# Reading a nanobody interface on an AhpD-family protein, edit by edit

The target is the alkylhydroperoxidase AhpD family core domain-containing protein from Bacteria, a family linked to defence against peroxides. The binder is a nanobody, a single antibody domain that reaches its target mainly through three loops, CDR1 to CDR3. Every structure and every outcome below is computed, not measured.

Target sequence: MVGVRHFQYSRLKELSNHHEGAFHAFVDFDQKSMKDGAISAKDKELIAVASAHTTGCPYCIDVHTKGAKQQGATKEEVAEAIFVATALKAGSAIAHSVNALNAYDE

Starting nanobody: QVQLVESGGGSVQAGGSLRLSCVASGDIFSINAMGWFRQAPGKEREGVAALMIWINFKYYADSVKGRFTVSLDNAKNTVYLQMNSLKPEDTALYYCAASLLPWPRLDNPKGYDYWGQGTQVTVSA

The two are predicted to dock like this:
């Protein structure tokens, strides 16, 4: 769990130095994507928390949980976002059973 | 703890220029971003420009792009806002803000932990 508790921006700075244009384009895209709009900034952070649980990115979970709290999300709302992600991951396994059952009957 | 002190506000005619300064003191090592916000009478506080310091990424509101420039002098722990081609609608109380977050929302006031007292900018027609 080293690195998850402590954001190591010096290594991300090093990455950005090797291709500043691409890195800055990503930062700009991220800033624009997460702005308050048709979906509130708070709800976008909750969506990001759920998405990060699906992709399995602990750094993204840390960043977006903090962002959600800062935008006024409660711990209960964060937990519900996590259980939505859980339902979808579990549901994927069940949905794939169609492929197994078809194969078995062929 | 972080303290922020703005200076450089004043009155200027439309088309003129001003440079705002924000001196940071205290635990400045923990600052990841610095932002400039403004609030005109009867309006909500809005993001103007910001700098994500560690990667030198600069954000500008659409209303100020091409006219305003944010910059940092690390030796003086000072962030500047160079305001050129000023318009009457730029009239506002300008605030400096600092964020401790690992990935702050640069245009959103809720992304910032420390605030200055503000400096008034008045642009006459």
């Amino acid at each position: 769990m080293v690195g998850v508790r402590h954001f190591q921006y010096s290594r991300l700075k090093e990455l950005s130095n090797h291709h500043e244009g691409a890195f800055h384009a990503f930062v700009d895209f991220d800033q624009k994507s997460m702005k308050d709009g048709a979906i509130s900034a708070k709800d976008k952070e909750l969506i990001a928390v759920a998405s990060a649980h699906t992709t399995g990115c602990p750094y993204c979970i840390d960043v977006h949980t903090k962002g959600a709290k800062q935008q006024g999300a409660t711990k209960e709302e964060v937990a519900e976002a996590i259980f939505v992600a859980t339902a979808l991951k579990a549901g994927s396994a069940i949905a794939h059973s169609v492929n197994a059952l078809n194969a078995y009957d062929e | 703890q972080v303290q922020l002190v703005e200076s450089g506000g004043g009155s200027v005619q439309a088309g003129g220029s001003l440079r705002l300064s924000c001196v940071a003191s205290g635990d400045i090592f923990s600052i990841n971003a610095m932002g400039w916000f403004r609030q005109a009478p009867g309006k909500e506080r809005e993001g103007v420009a910001a700098l994500m310091i560690w990667i030198n990424f600069k954000y500008y509101a659409d209303s100020v792009k091409g006219r305003f420039t944010v910059s940092l002098d690390n030796a003086k722990n000072t962030v500047y806002l160079q305001m050129n081609s000023l318009k009457p609608e730029d009239t506002a109380l300008y605030y400096c803000a600092a964020s401790l977050l690992p990935w702050p929302r640069l245009d959103n006031p809720k992304g910032y932990d420390y605030w200055g007292q503000g400096t008034q900018v008045t642009v006459s027609a």

Residues are numbered sequentially along each chain.

In the starting model, the nanobody lies against helices of the target, using CDR2 and CDR3. From CDR2, M52, I55 and F57 gather around the target's V27, with I55 also on F23 and F57 also on H24 and D28. W54 covers the target's Y9, L12 and K13. From CDR3, W103 sits among the target's F23, F26, V27 and V63, and the backbones of P104 and L106 hydrogen-bond to Q31. Charged pairs form at the edge: binder R105 with target E45, and binder D107 with target K35.

Each trial changes the best design so far, called the reference. A trial's edits are carried forward only if it becomes the new reference.

## Trial 1: I55N + P104V

I55, in CDR2, packs on the target's F23 and V27, and its backbone hydrogen-bonds to H24. P104, in CDR3, offers a backbone hydrogen bond to Q31. The edits put a polar asparagine at 55 and a valine at 104.

The variant is predicted to bind much more weakly, so the starting design remains the reference. The model finds no reliable placement for it, leaving no new contacts to read. A likely reason is that polar asparagine suits the greasy F23 and V27 poorly.

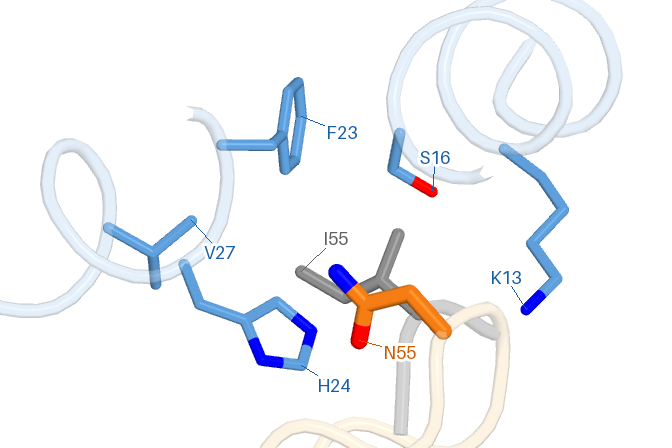
Close-up of I55N laid onto the earlier design's pose, with the old side chain in gray, the new one in orange and target residues K13, S16, F23, H24 and V27 in blue. In every panel, a dashed line is a polar contact in that particular model; the text goes by what most predictions agree on, which may be fewer bonds.

## Trial 2: M52Q + F57R

Both edits fall in CDR2. M52 packs on the target's V27; F57 packs on H24, V27 and D28. Glutamine replaces the first and arginine the second.

Computed binding goes down sharply, and the reference stands. Again no dependable pose emerges. Both edits swap hydrophobic side chains for polar or charged ones beside V27, which probably hurts, though the trial cannot divide the blame.

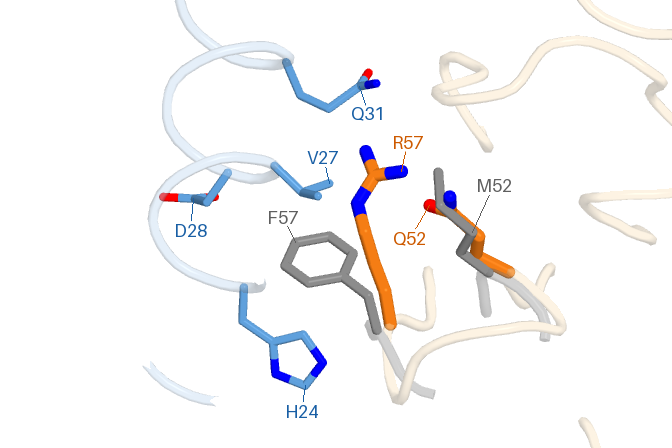
Close-up of F57R and M52Q, with target residues H24, V27, D28 and Q31.

## Trial 3: M52R + R105W + G111T

M52 again starts on the target's V27. R105, in CDR3, packs on M34 and pairs its positive charge with E45. G111 only grazes Q70. The replacements are arginine, tryptophan and threonine.

The modelled interface deteriorates badly, and the reference is unchanged. The variant has no trustworthy pose. One plausible factor is that R105W removes the charge facing E45, but three edits arrive together and none can be singled out.

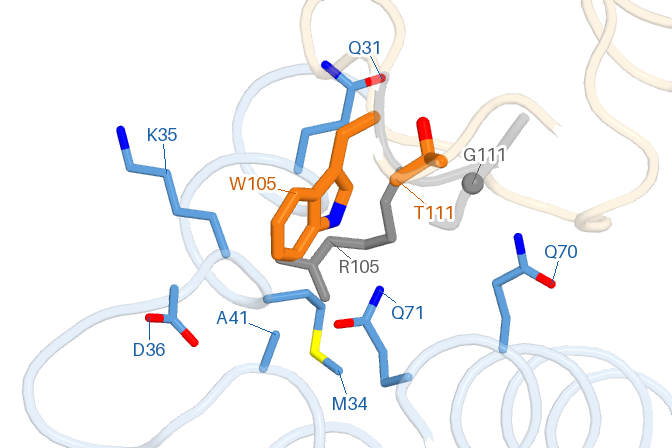
Close-up of R105W and G111T, with target residues Q31, M34, K35, D36, A41, Q70 and Q71.

## Trial 4: N56S + P104I

N56, in CDR2, has only slight contact with the target's H24. P104 contributes its backbone hydrogen bond to Q31. Serine and isoleucine take their places.

Predicted affinity is about the same, so the reference is kept. S56 lightly touches E20 and H24, and I104 keeps the backbone bond to Q31. That bond does not depend on the side chain, which may be why the swap is tolerated.

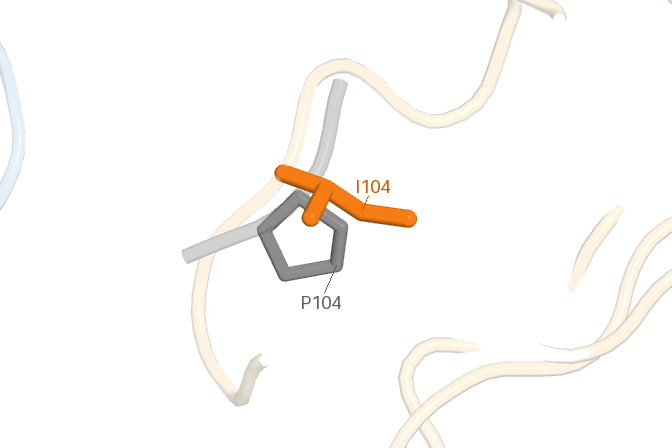
Close-up of P104I, with no target residue close enough to be drawn.

## Trial 5: I55N + Y59W

I55N returns, again replacing the side chain on the target's F23 and V27. Its partner is Y59W, also in CDR2, where the tyrosine makes only slight contact with K35.

The variant is predicted to bind much more weakly; the reference holds. No reliable pose is available. The polar side chain at 55 is again a reasonable suspect, although Y59W is not tested alone.

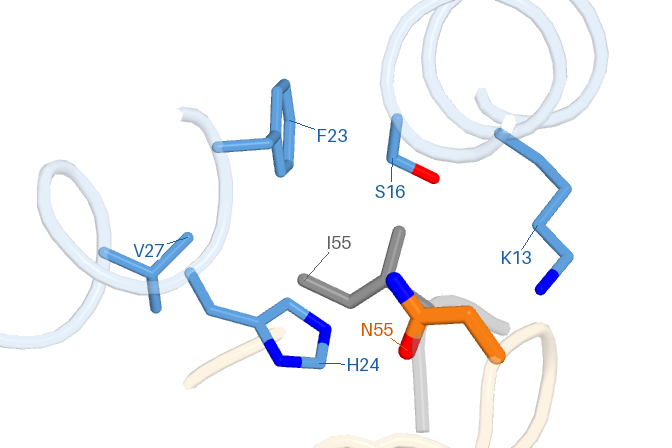
Close-up of I55N laid onto the earlier design's pose, with target residues K13, S16, F23, H24 and V27.

## Trial 6: F57V + Y112G

F57 packs on the target's H24, V27 and D28, while Y112, late in CDR3, just reaches Q70. Valine is smaller than phenylalanine and has no ring; glycine has no side chain beyond a hydrogen.

Computed binding falls steeply, and the reference remains. The model offers no confident arrangement. Valine stays hydrophobic, so lost size at 57 is a possible cause, but Y112G may share it.

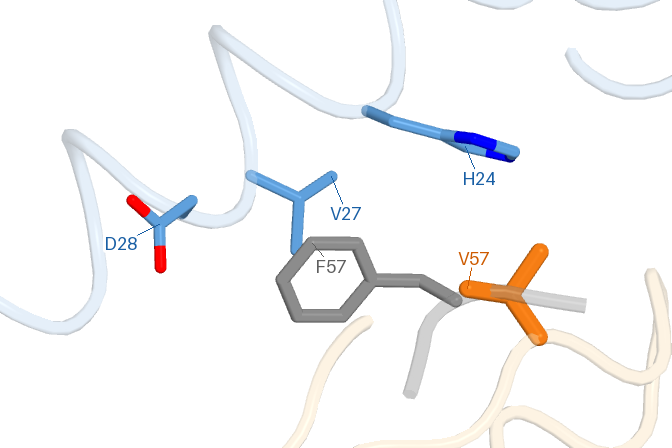
Close-up of F57V, with target residues H24, V27 and D28.

## Trial 7: L101A + R105S

Both edits trim CDR3. L101 packs on the target's Q70; R105 packs on M34 and forms a salt bridge with E45. Alanine and serine are much smaller.

Predicted affinity barely moves, and the reference is retained. A101 has no steady contact, and S105 only brushes Q31. The lost contacts, salt bridge included, therefore seem to contribute little here, perhaps because they lie at the interface's edge.

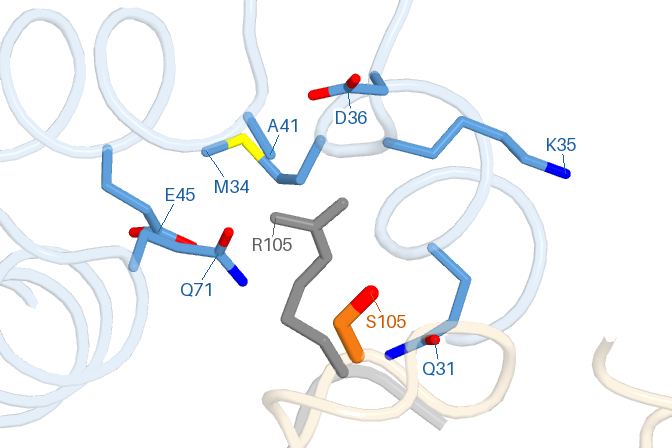
Close-up of R105S, with target residues Q31, M34, K35, D36, A41, E45 and Q71.

## Trial 8: W54Y + N56T

W54 packs on the target's Y9, L12 and K13, with a backbone hydrogen bond to K13. N56 lightly touches H24. Tyrosine and threonine replace them.

The modelled interface deteriorates greatly, leaving the reference in place. No settled pose results. Tyrosine is aromatic but smaller than tryptophan, so it may cover this patch less well. N56T could also contribute, though serine at 56 was tolerated in trial 4.

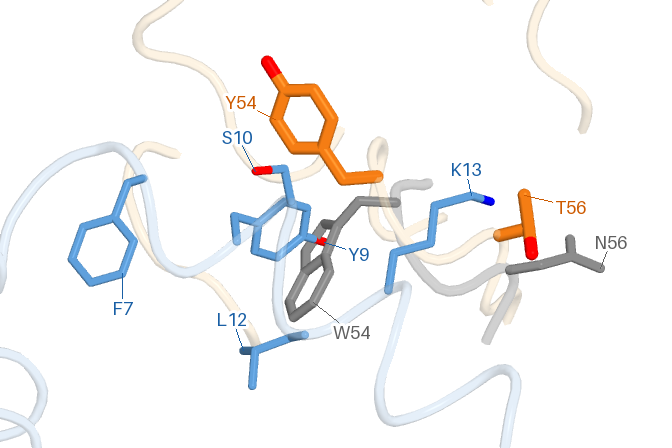
Close-up of W54Y and N56T, with target residues F7, Y9, S10, L12 and K13.

## Trial 9: L101D + P104V

L101 packs on the target's Q70, and P104 holds Q31 through its backbone. One edit introduces a negative charge at 101; the other places valine at 104.

This variant is predicted to bind more tightly, and both edits carry forward into a new reference. D101 only just touches Q70, while V104 keeps the backbone bond to Q31. The unedited W103 shifts, gaining Y9 and L12 but losing V27 and its hydrogen bond to D30. An acidic side chain may suit polar Q70 better than leucine, but the contacts don't settle which edit helps.

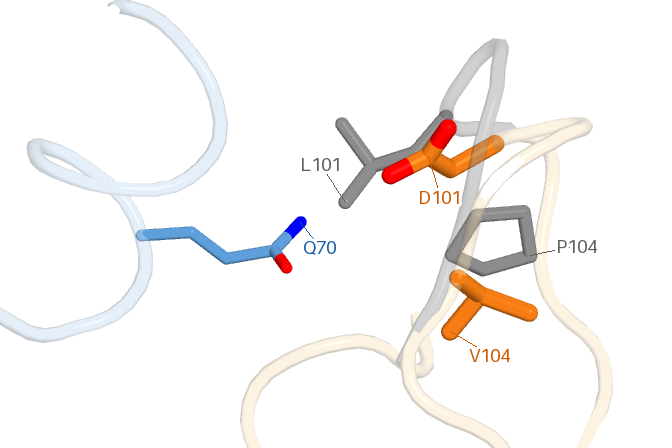
Close-up of P104V and L101D, with target residue Q70.

## Trial 10: F57L + D101N + V104G

F57 still packs on the target's H24, V27 and D28. D101 makes slight contact with Q70, and V104 gives its backbone bond to Q31. Leucine, asparagine and glycine replace them.

Computed binding drops a long way, so the reference stays. Yet N101 now hydrogen-bonds to Q70, and G104 keeps the bond to Q31. L57 loses D28, and W103 loses Y9 and L12. Leucine's lack of an aromatic ring may matter, but these contacts don't fully explain so large a fall.

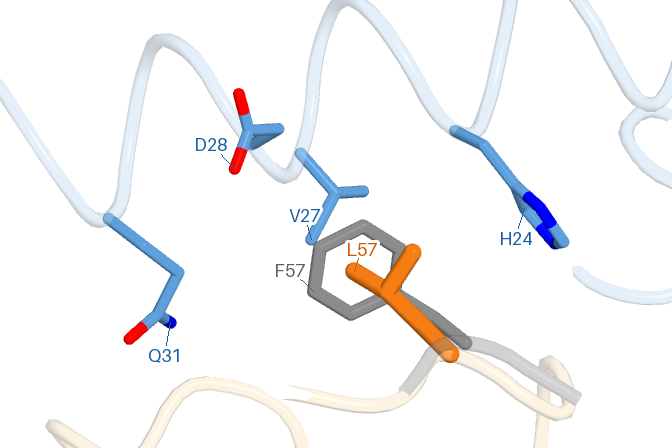
Close-up of F57L, with target residues H24, V27, D28 and Q31.

## Trial 11: V104M + D107E

V104 meets the target's Q31 through its backbone; D107 forms a salt bridge with K35. Methionine is a longer hydrophobic side chain, and glutamate a longer acidic one.

Predicted affinity is essentially unchanged, and the reference is kept. M104 preserves the backbone bond, and E107 packs on K35. Keeping a negative charge near the lysine plausibly makes the second edit mild.

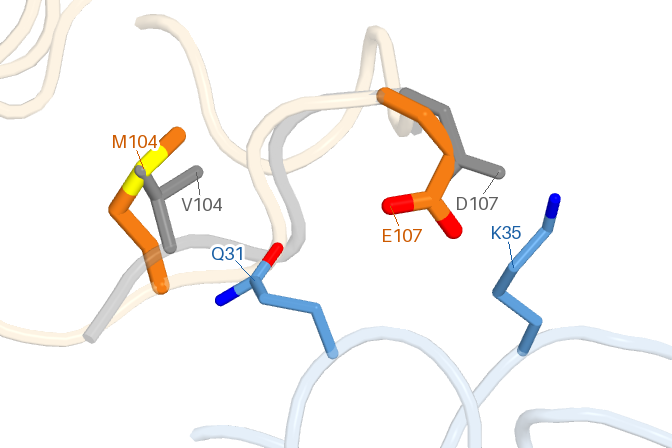
Close-up of D107E and V104M, with target residues Q31 and K35.

## Trial 12: P102W + G111A

P102, in CDR3, packs on the target's Y9, and G111 lightly touches Q70. Tryptophan brings a large aromatic surface; alanine adds a single methyl group.

The modelled interface improves, and both edits enter the new reference. W102 spreads over F7, Y9, L12 and V63, while A111 still only touches Q70. D101 now hydrogen-bonds to Q70, and N32 to Y9. The larger aromatic surface probably helps on this greasy patch, though G111A came with it.

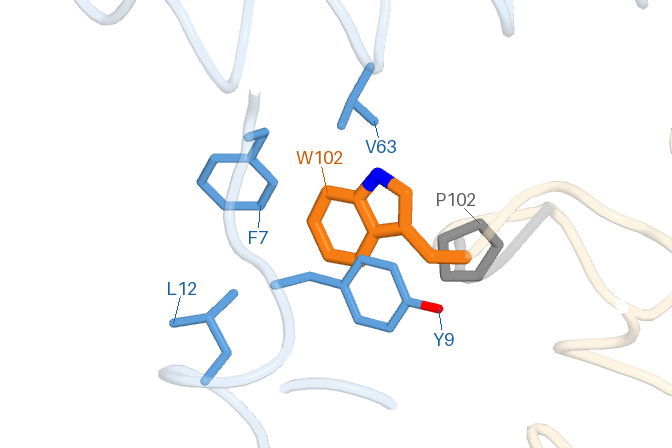
Close-up of P102W, with target residues F7, Y9, L12 and V63.

## Trial 13: I55T + L106R

I55 now packs on the target's F23 and keeps its backbone bond to H24. L106, in CDR3, packs on Q31 and hydrogen-bonds to it through its backbone. Threonine and arginine come in.

The variant is predicted to bind far more weakly, so the reference is unchanged. No reliable pose supports either replacement. Threonine is more polar than isoleucine and so probably a poorer partner for F23; L106R is an equally open suspect.

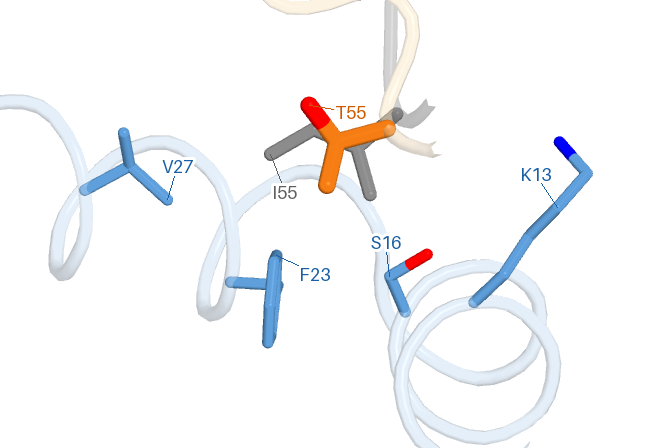
Close-up of I55T, with target residues K13, S16, F23 and V27.

## Trial 14: L106R + D107E

L106R returns, replacing the leucine on the target's Q31. Beside it, D107, now only lightly touching K35, becomes glutamate.

Computed binding goes down heavily, and the reference survives. R106 still packs on Q31 and gains a side-chain hydrogen bond, but its backbone bond is gone. E107 touches K35 lightly. N32 loses its bond to Y9, and M52 its packing on V27. Arginine's positive charge near K35 may be unwelcome.

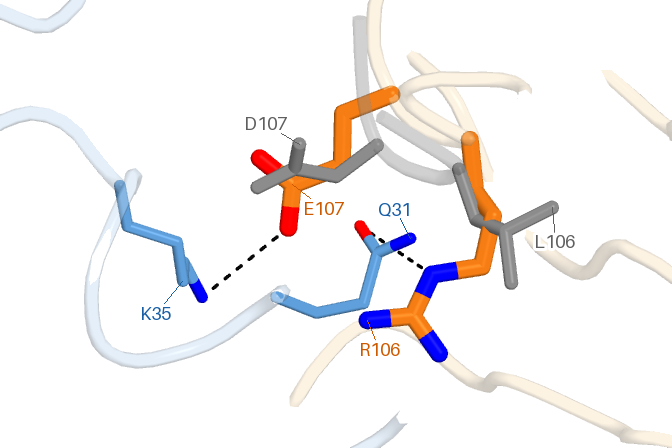
Close-up of L106R and D107E, with target residues Q31 and K35.

## Trial 15: D101P + L106I + D107S

D101 hydrogen-bonds to the target's Q70, L106 holds Q31 by packing and a backbone bond, and D107 lies near K35. Proline, isoleucine and serine replace them.

Predicted affinity is much lower; the reference stays. P101 merely touches Q70, I106 keeps only the backbone bond, and S107 lightly meets Q31 and K35. Losing two acidic side chains may contribute, but the contacts cannot apportion the damage.

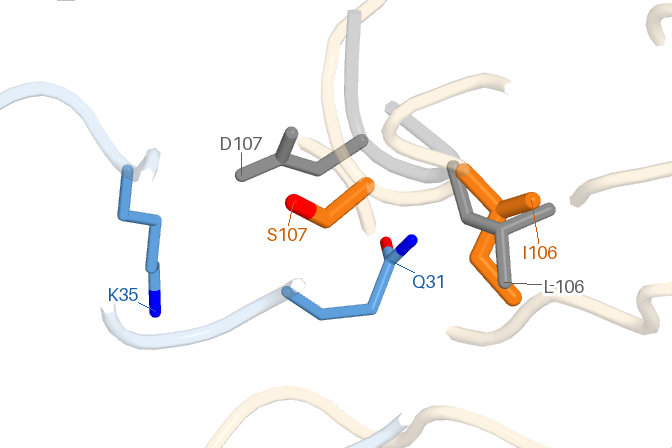
Close-up of L106I and D107S, with target residues Q31 and K35.

## Trial 16: W103Y + R105H + N108S

W103 packs on the target's F26, V27, D30 and V63 and hydrogen-bonds to D30. R105 packs on M34 and forms salt bridges with D30 and E45. N108 lightly touches Q70 and Q71. Tyrosine, histidine and serine replace them, all in CDR3.

This variant is predicted to bind more tightly and becomes the reference, with all three edits carried forward. Y103 and H105 both hydrogen-bond to E45 and, through their backbones, to Q70; S108 hydrogen-bonds to Q71. Polar groups facing this polar edge may explain the gain, which belongs to the set.

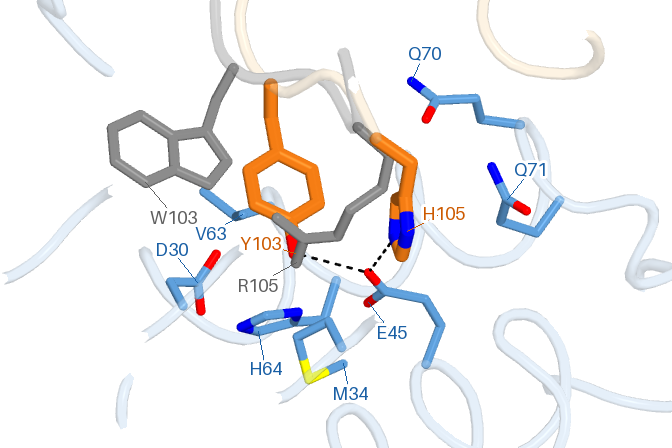
Close-up of W103Y and R105H, with target residues D30, M34, E45, V63, H64, Q70 and Q71.

## Trial 17: I28T + L100T

I28, in CDR1, and L100, in CDR3, have no steady contact with the target. Both become threonine, which is more polar.

Computed binding stays about level, so the reference is retained. Neither threonine gains a steady contact, consistent with both positions lying outside the working interface.

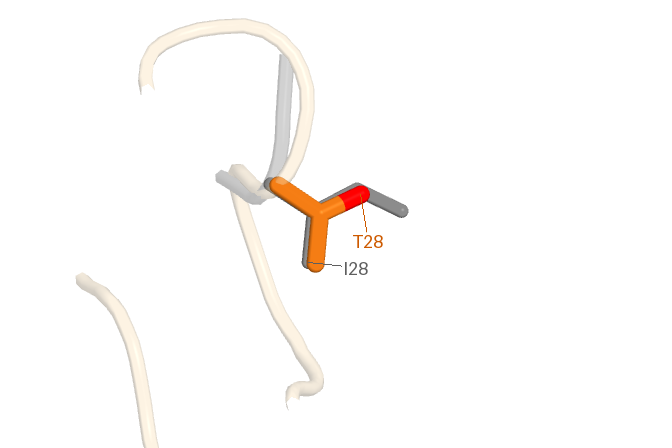
Close-up of I28T, with no target residue close enough to be drawn.

## Trial 18: N32T + I55L + F57Y

N32, in CDR1, hydrogen-bonds to the target's Y9. I55 packs on F23 and V27, and F57 on H24, V27 and D28. Threonine, leucine and tyrosine replace them.

The modelled interface deteriorates severely, and the reference stands. T32 only touches Y9. L55 reaches Y9, L12, K13 and F23 but loses V27, while W54 loses L12 and K13. Y57 keeps its packing and adds a hydrogen bond to D28. The lost N32 bond is one possible cause, but the contacts leave the size of the drop unexplained.

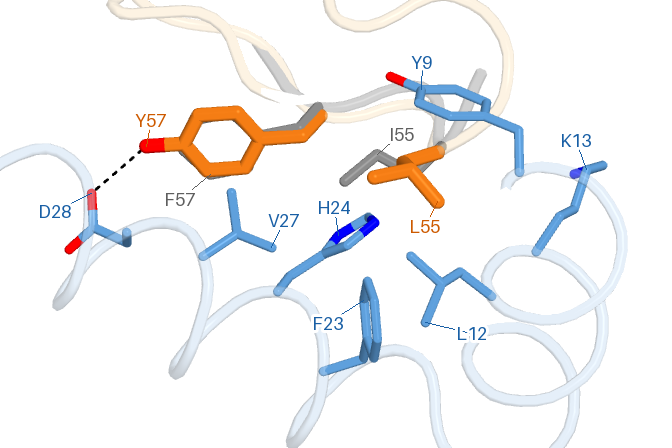
Close-up of I55L and F57Y, with target residues Y9, L12, K13, F23, H24, V27 and D28.

## The final design

The best design is the reference set in trial 16. It carries L101D, P102W, W103Y, P104V, R105H, N108S and G111A, and is predicted to bind far more tightly than the start. Confidence in its modelled interface is moderate.

Final nanobody: QVQLVESGGGSVQAGGSLRLSCVASGDIFSINAMGWFRQAPGKEREGVAALMIWINFKYYADSVKGRFTVSLDNAKNTVYLQMNSLKPEDTALYYCAASLDWYVHLDSPKAYDYWGQGTQVTVSA

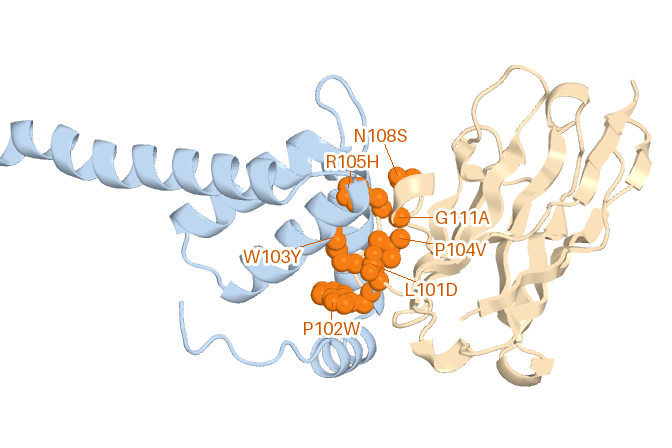
The whole final complex, with the target in pale blue, the binder in pale orange and the side chains that differ from the start as orange spheres.

## What this target wants from a binder

The predictions favor a hydrophobic CDR2 left intact. M52, I55 and F57 serve the target's F23 and V27, and W54 covers Y9, L12 and K13. Every trial that changed one of these four fell sharply, even with similar side chains such as leucine at 55 or tyrosine at 57. All were combined edits, so the case is consistent rather than proven.

In CDR3, the predictions favor a large aromatic at 102 against Y9 and V63, and polar side chains along the edge: aspartate at 101 for Q70, tyrosine at 103 and histidine at 105 for E45, and serine at 108 for Q71. These came in groups, so their separate worth is unknown. Position 105 also tolerated serine in the starting design.

Position 104 works mainly through its backbone: valine, isoleucine and methionine all appear in variants that held or improved, whereas glycine appears only in a failed trio. Leucine is the safer choice at 106, since arginine and isoleucine occur only in failures. An acidic residue at 107 suits K35; glutamate was tolerated once, and serine appeared in a failed trio. Keeping N32 preserves its bond to Y9. The predictions advise against polar or shrunken side chains in the CDR2 core, and against added positive charge near K35.